Interviewer: An aspartate lies on a strand at this site, near a histidine, a proline and charged arginines. The target is 2-amino-4-hydroxy-6-hydroxymethyldihydropteridine pyrophosphokinase from Sutterellaceae, and the design is a helical minibinder of 72 residues.

The target sequence is: MAHETEAVIGLGANLGNPEEALGEALRRLDKVPGVRVERVSSLYRTAPIDATGPDYTNAAAVLAVTIPAKDLLHAMQKIELDLGRVRPAGVHNAPRTIDLDIELFGDSPIDEPPELVVPHPRMHERRFVLEPLHEIRPDAVIPGLGPAVRFLTLVQDQRLDKISDFHWKGA

The starting binder is: MSRERRRRLRRLLKLARRIARRIDPEGAREAVREYRRRFYERVRPDMSLAEKYDLFKDIKREVIAELRARAR

Co-folded model of the target and the binder:
């Protein structure tokens, strides 16, 4: 059996139908050779404290990967580009964003800035990363920093609402 | 239309086509090259690792939004 690495990714979107966009992203990732989606969190909404930023819908996923982190990153960047540049007819005039980030990649740090930095350098500060992660990997450890759950206790002042279960496989 | 206006229009159209080919995704690699080009134009030596990551994300969003705007 090829050596599989466990990766954790963060997903975020402020598109008109974020569940549809994030679901499509996961379905595309699951079709990448050497990538399998193993577990997906619920959907969450982020309400920025200063009220000037856009609301996001966020989730986390655990992937089993047999490809290098750089190749996973490139696949994710292609998905971001392809989904982010599409303008749905007649739905919205507002800007649309979809973000896919590698939060963790196995037990090892990766420091290839600007775009391949793992653990994500701000994940320990962000409830919208840590809460979905805790749902699907309560025992997660951030290399160099320790158990992720300890940081989750420090960010409870950040507003975050669980929206719903995430039915990403549907068609 | 004056000769000068026609010449200006042709130059603009050539530039737009060159930009589209540079960052249009026949491949994510071309898009990433544009993200990196803009990053190195803006990065400062005093930025932390996290600030550099945030800058790159902002640039990525900027480029994708530009492509979306041109898809009319």
């Amino acid at each position: 059996m090829a050596h599989e690495t466990e990766a954790v990714i963060g997903l975020g979107a402020n598109l008109g139908n974020p569940e549809e966009a994030l679901g499509e992203a996961l379905r595309r990732l699951d079709k990448v050779p050497g990538v399998r989606v193993e577990r997906v969190s619920s959907l969450y909404r982020t309400a920025p404290i200063d009220a000037t930023g856009p609301d996001y819908t966020n989730a986390a996923a655990v992937l089993a990967v047999t490809i290098p982190a750089k190749d996973l990153l490139h696949a994710m960047q292609k998905i971001e580009l392809d989904l982010g540049r599409v303008r749905p007819a007649g739905v919205h005039n507002a800007p649309r964003t979809i973000d896919l980030d590698i939060e963790l990649f196995g037990d090892s740090p990766i420091d290839e800035p600007p775009e391949l930095v793992v653990p994500h350098p701000r994940m320990h500060e962000r409830r919208f990363v840590l809460e979905p992660l805790h749902e699907i990997r309560p025992d997660a450890v951030i290399p160099g920093l320790g158990p992720a759950v300890r940081f989750l206790t420090l960010v409870q002042d950040q507003r975050l609402d669980k929206i719903s279960d995430f039915h990403w496989k549907g068609a | 239309m004056s000769r000068e206006r026609r010449r200006r229009l042709r130059r603009l159209l050539k530039l737009a086509r060159r930009i589209a080919r540079r960052i249009d995704p026949e491949g994510a690699r071309e898009a990433v090259r544009e993200y990196r080009r803009r990053f190195y134009e803006r990065v400062r030596p005093d930025m932390s690792l996290a600030e550099k990551y945030d800058l790159f994300k902002d640039i990525k969003r900027e480029v994708i939004a530009e492509l979306r705007a041109r898809a009319r």

What kind of evidence do we have?

Designer: Every structure is a computed model of target and binder together, so every outcome is a prediction rather than a measurement.

Interviewer: What happens with Y to D at binder position 53?

Designer: Y53, on helix 3, hydrogen bonds to target D101 and rests against V117, H120 and P121. The mutation is predicted to be severely damaging, leaving no reliable bound arrangement. Aspartate probably fails twice, removing the ring and bringing a negative charge toward D101.

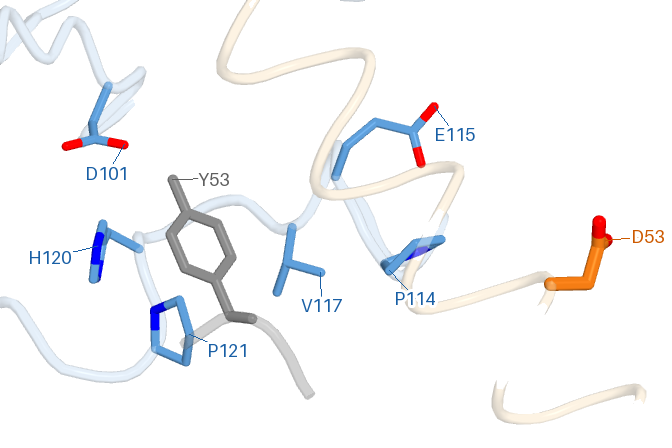
Y to D at position 53 is overlaid on the earlier pose, with the old side chain gray, the new one orange, and target residues including D101, V117, H120 and P121 blue. The close-ups each come from a single predicted structure, whose polar contacts are dashed; some don't hold up in repeat predictions, and the text doesn't count them.

Interviewer: And F to Y at position 56?

Designer: F56, also on helix 3, lies against target P114 and E115. The change is predicted to be tolerated. Tyrosine keeps both contacts and adds a hydrogen bond to target Q77 without net benefit, suggesting that the shared ring does the work. Only improvements are carried forward, so the starting binder remains the working design.

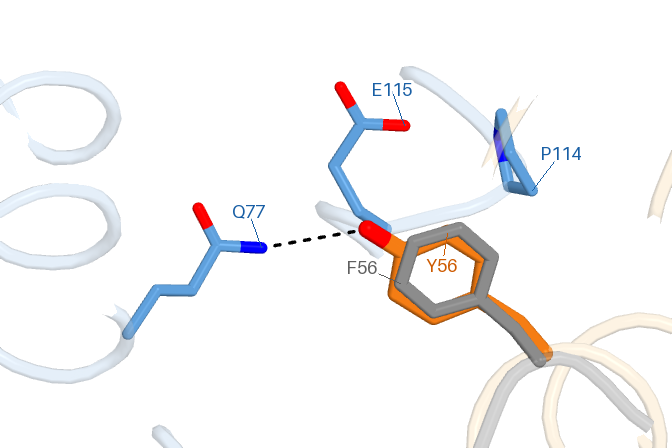
F to Y at position 56, with target Q77, P114 and E115.

Interviewer: What about R to A at position 29 with L to T at position 49?

Designer: R29, on helix 2, has no lasting target contact, while L49, on helix 3, touches target P113 and V117. The modelled interface improves, and both mutations are kept. A29 makes no steady contact and T49 retains only V117, but binder V32 now meets target Q77, and binder Y53 reaches E115. The helices may settle better, though neither mutation can be credited alone.

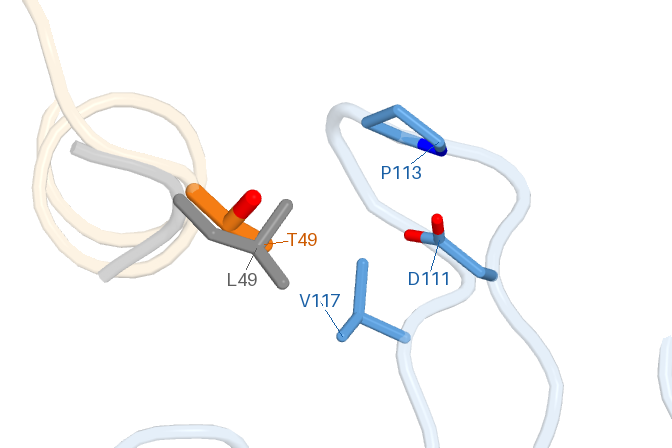
L to T at position 49, with target D111, P113 and V117.

Interviewer: How does A to G at position 28 fare with E to Q at position 51?

Designer: A28, on helix 2, contacts target K78, and E51, on helix 3, grazes R122. The modelled interaction gets weaker. G28 only brushes target L81, while Q51 still grazes R122. Glycine may cost packing and helix stability, but the lost charge could also contribute.

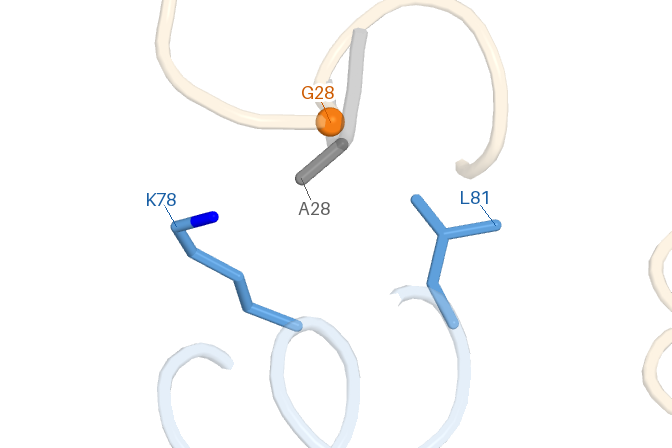
A to G at position 28, with target K78 and L81.

Interviewer: And A to L at position 28?

Designer: This replaces the same alanine beside target K78. It is predicted to be advantageous, and joins the working design. Leucine spans target Q77, K78 and L81, probably covering nonpolar parts of that helix that a methyl group cannot reach.

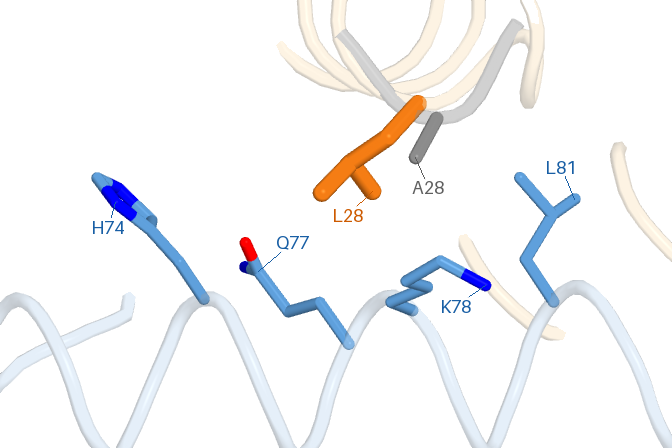
A to L at position 28, with target H74, Q77, K78 and L81.

Interviewer: What follows from E to D at position 26 and K to L at position 60?

Designer: E26, on helix 2, forms a salt bridge with target K78 and a backbone hydrogen bond to R85. K60, on helix 3, pairs with target E80. The modelled interface deteriorates sharply, and the mutant has no dependable placement. Disturbing both charge pairs may be responsible, but the two effects cannot be separated.

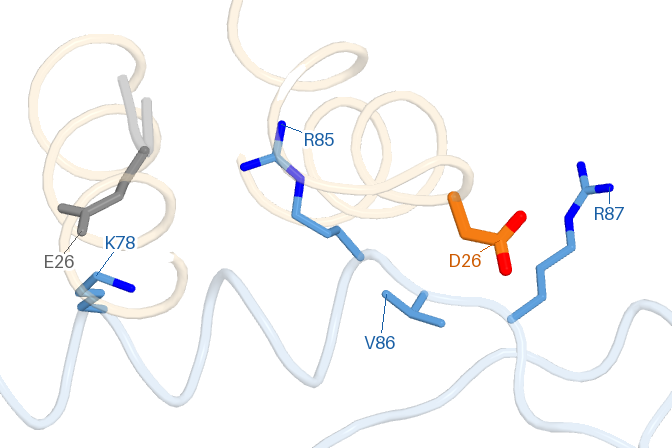
E to D at position 26, overlaid on the earlier pose, with target K78, R85, V86 and R87.

Interviewer: What about Y to F at position 35?

Designer: Y35, on helix 2, has only glancing contact with target L81. The mutation is predicted to be damaging. Phenylalanine settles against L81, but binder E26 loses its links to target K78 and R85. The hydroxyl may help position this region indirectly.

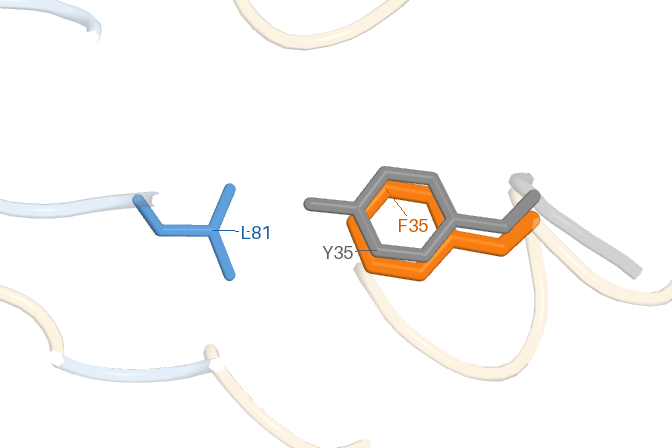
Y to F at position 35, with target L81.

Interviewer: Take R to K at position 36 with T to V at position 49.

Designer: R36, on helix 2, makes a salt bridge with target E115, and T49 touches V117. The modelled interaction is essentially unchanged, so neither is adopted. Lysine hardly reaches E115, while valine keeps the V117 contact, probably because its shape resembles threonine's.

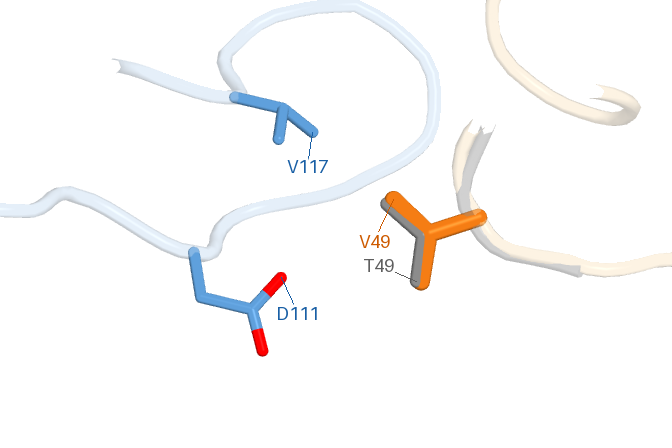
T to V at position 49, with target D111 and V117.

Interviewer: And E to R at position 51?

Designer: E51 only skims target R122. The charge reversal is predicted to be tolerated, without gain. Arginine skims R122 too, so this position seems too peripheral for its charge to matter much.

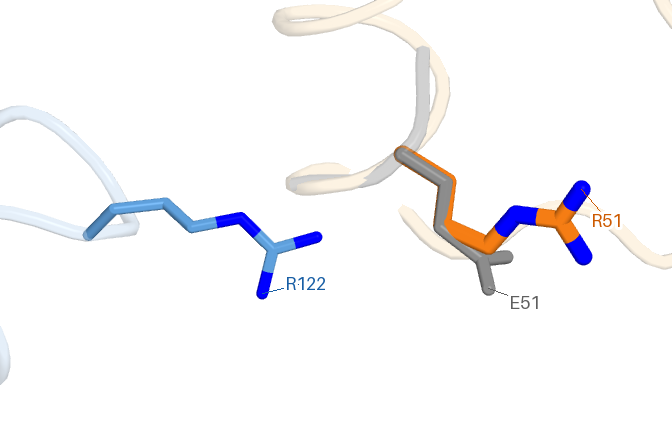
E to R at position 51, with target R122.

Interviewer: How about R to L at position 17 and E to R at position 41?

Designer: They sit on helices 1 and 2, neither in steady contact with the target. The modelled interface holds level, and the working design stays. Neither new residue engages the target. Binder D24 gains a salt bridge to target R85 as binder E26 loses its bridge to K78, possibly an even trade.

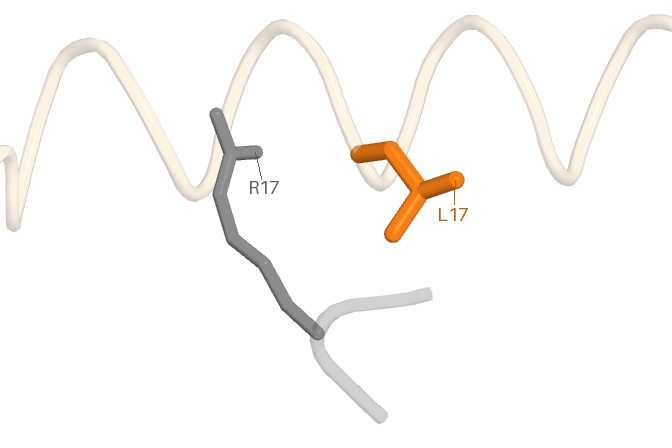
R to L at position 17, with the old binder overlaid on the new pose and no target residue close enough to draw.

Interviewer: What of Y to Q at position 53 with F to W at position 56?

Designer: Y53 bonds to target D101 and touches E115, V117, H120 and P121, while F56 lies on P114 and E115. The modelled interaction gets much weaker. The binder shifts, and glutamine bonds to the V117 backbone but loses D101 and P121. Tryptophan keeps phenylalanine's partners. Losing the tyrosine is the likely cause, as with aspartate, although tryptophan's bulk may contribute.

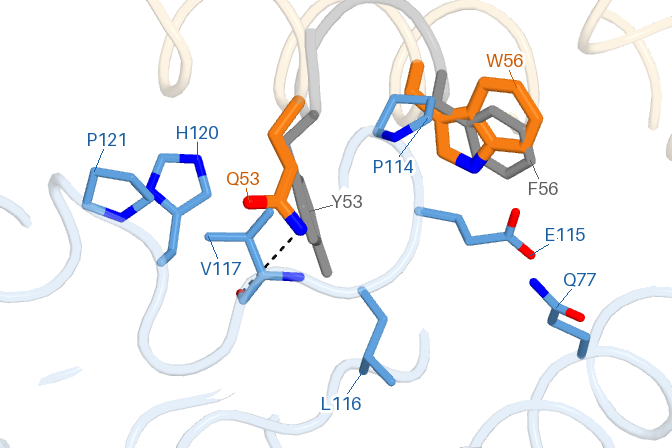
Y to Q at position 53 and F to W at position 56, with target residues including P114, E115, V117, H120 and P121.

Interviewer: And K to R at position 52 with R to E at position 68?

Designer: Both are on helix 3. K52 brushes target P114, whereas R68 hydrogen bonds to the backbones of target G84 and R96 and lies along R85, V86, R87 and P95. The pair is predicted to be highly damaging. R52 has no stable contact, and E68 gains a salt bridge with R87 but loses both backbone bonds. Glutamate suits the nearby arginines in charge, yet cannot donate hydrogen bonds to backbone carbonyls, which probably matters more.

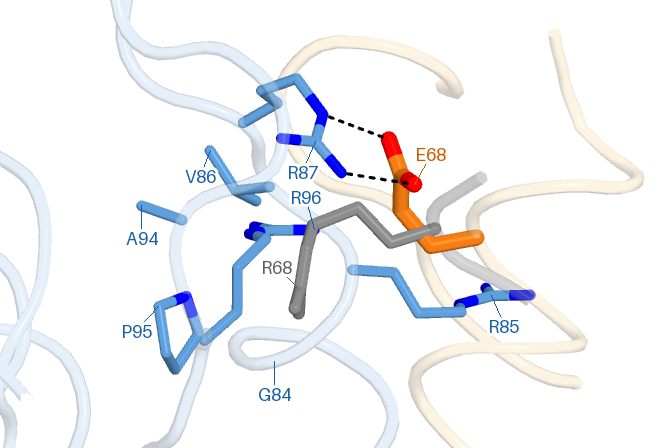
R to E at position 68, with target residues including G84, R85, R87 and R96.

Interviewer: What happens with T to N at position 49 and A to I at position 50?

Designer: T49 touches target V117, and its helix neighbour A50 sits against P121 and R122. The modelled interface deteriorates greatly. Asparagine trades V117 for target P113 and a hydrogen bond to D111. Isoleucine keeps alanine's partners, but binder D54 loses its salt bridge to target R126. Crowding at position 50 is plausible, though asparagine may share the blame.

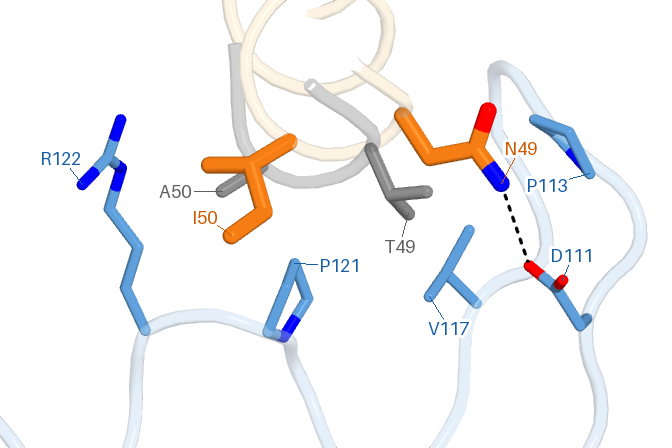
T to N at position 49 and A to I at position 50, with target D111, P113, V117, P121 and R122.

Interviewer: Consider Y to E at position 40 with R to L at position 70.

Designer: Neither Y40, on helix 2, nor R70, on helix 3, contacts the target consistently. The modelled interaction gets stronger, and both mutations enter the working design. The new residues make no steady contact either. Elsewhere, binder I19 meets target L81 and forms a backbone hydrogen bond to R85, and binder I23 meets K78, while E26 lets go. The effect looks indirect, and the contacts do not reveal which mutation causes it.

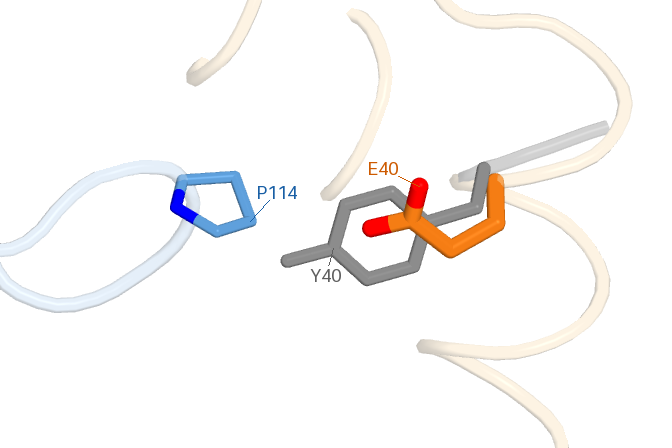
Y to E at position 40, with target P114.

Interviewer: What about K to S at position 60?

Designer: K60 forms the salt bridge to target E80. Serine is predicted to be tolerated, though it is not kept. It has no steady partner, but binder K57 takes over E80 and may compensate. Losing the K60 bridge therefore seems insufficient on its own to explain the earlier mutant with leucine here.

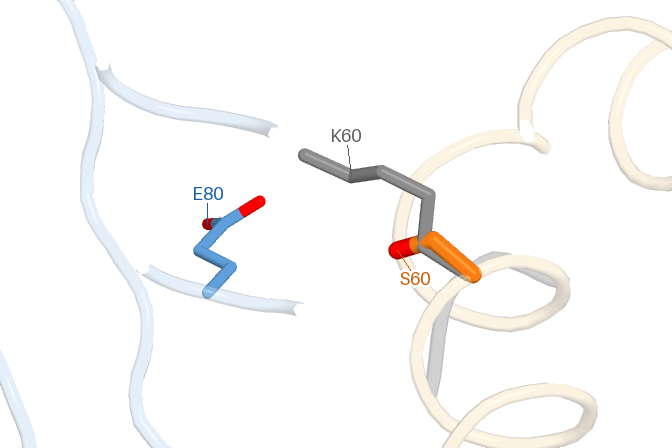
K to S at position 60, with target E80.

Interviewer: And K to R at position 57?

Designer: K57, on helix 3, touches target D99 and pairs with D101, close to the positive R126. The modelled interaction stays about the same, so lysine remains. Arginine loses both aspartate contacts and is still near R126. The contacts do not explain why that costs so little.

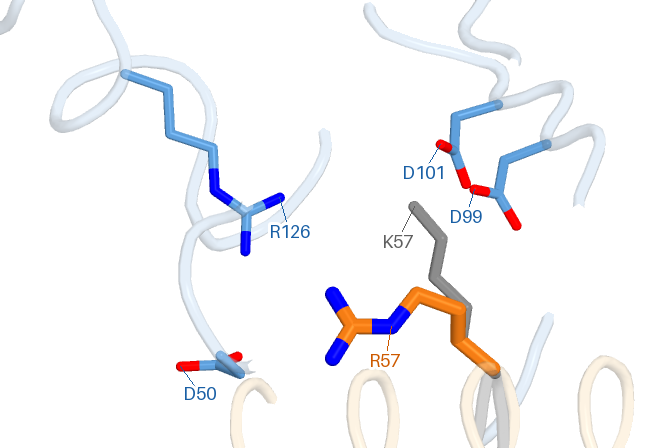
K to R at position 57, with target D50, D99, D101 and R126.

Interviewer: How does A to M at position 50 fare with L to E at position 67?

Designer: A50 rests on target P121 and R122, and L67, farther along helix 3, grazes L81 and R85. This mutant's modelled interaction is far weaker. Methionine loses P121. Glutamate forms a salt bridge with R85, but binder I19 loses its hold on L81 and R85, and I23 leaves K78. A larger residue at position 50 again looks unfavorable, though the new charge could also disturb the packing.

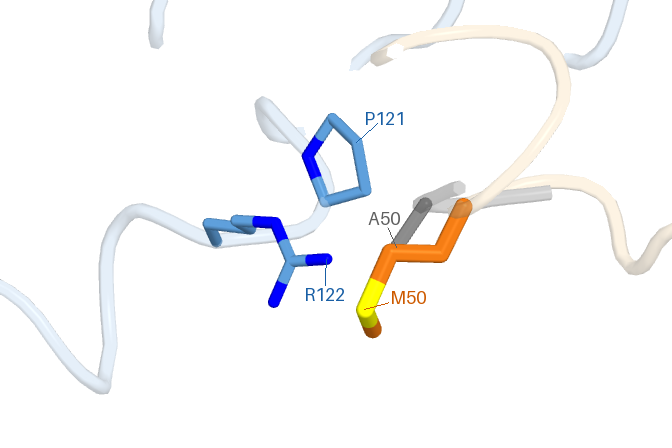
A to M at position 50, with target P121 and R122.

Interviewer: And L to V at position 67 with R to W at position 68?

Designer: L67 lightly touches target L81 and R85, and R68 bonds to the G84 and R96 backbones. The combination is predicted to be very damaging. Valine has no lasting contact. Tryptophan bonds to the L81 backbone and lies against G84 and R85, abandoning V86, R87 and R96. Like glutamate, it probably cannot reproduce arginine's reach and hydrogen bonding, although neither substitution is seen alone.

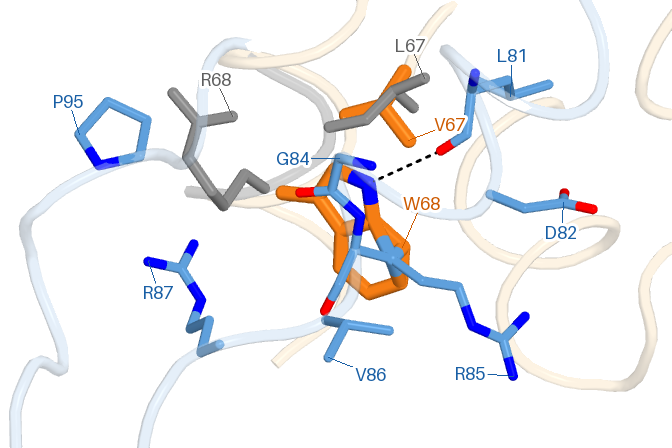
L to V at position 67 and R to W at position 68, with target residues including L81, G84, R85 and R87.

Interviewer: Which design comes out best overall?

Designer: The one carrying L28, A29, E40, T49 and L70. Its interface is modelled with confidence, and it is predicted to be far better than the starting binder.

Its sequence is: MSRERRRRLRRLLKLARRIARRIDPEGLAEAVREYRRRFEERVRPDMSTAEKYDLFKDIKREVIAELRALAR

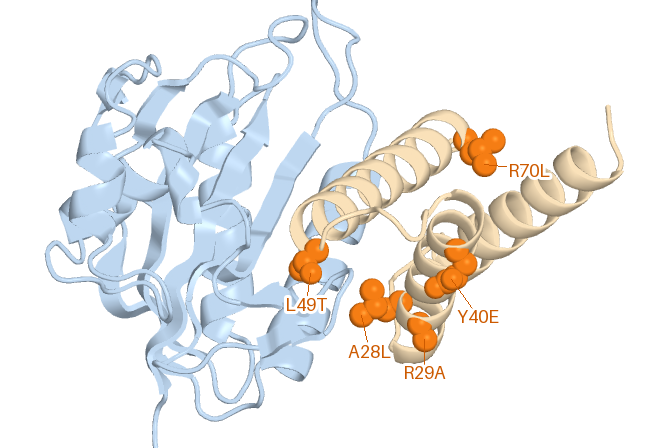
The final complex, with the target pale blue, the binder pale orange and side chains that differ from the start as orange spheres.

Interviewer: What does this target want from a binder?

Designer: The predictions favor an interface carried by helix 3. Tyrosine at binder position 53 combines a hydrogen bond to target D101 with ring packing against V117, H120 and P121. Arginine at 68 reaches the backbone of target G84 and R96. Around these, the models favor a small alanine at 50, threonine or valine at 49, and phenylalanine or tyrosine at 56.

They also favor nonpolar cover for the target helix bearing K78 and L81. Leucine at binder position 28 is the one gain traced to a single mutation, and binder I19, I23 and I64 lie along the same helix. Binder D54 and R61 pair with target R122 and D99, though their importance is untested, while the salt bridges from positions 36, 57 and 60 each appear dispensable.

The predictions argue against replacing Y53 or removing the hydroxyl of binder Y35. From paired mutations, they also argue against replacing R68, enlarging position 50, placing glycine at 28, or combining aspartate at 26 with leucine at 60. In these models, a new salt bridge or hydrogen bond is no assurance of improvement, especially when existing packing or backbone bonds are lost with it.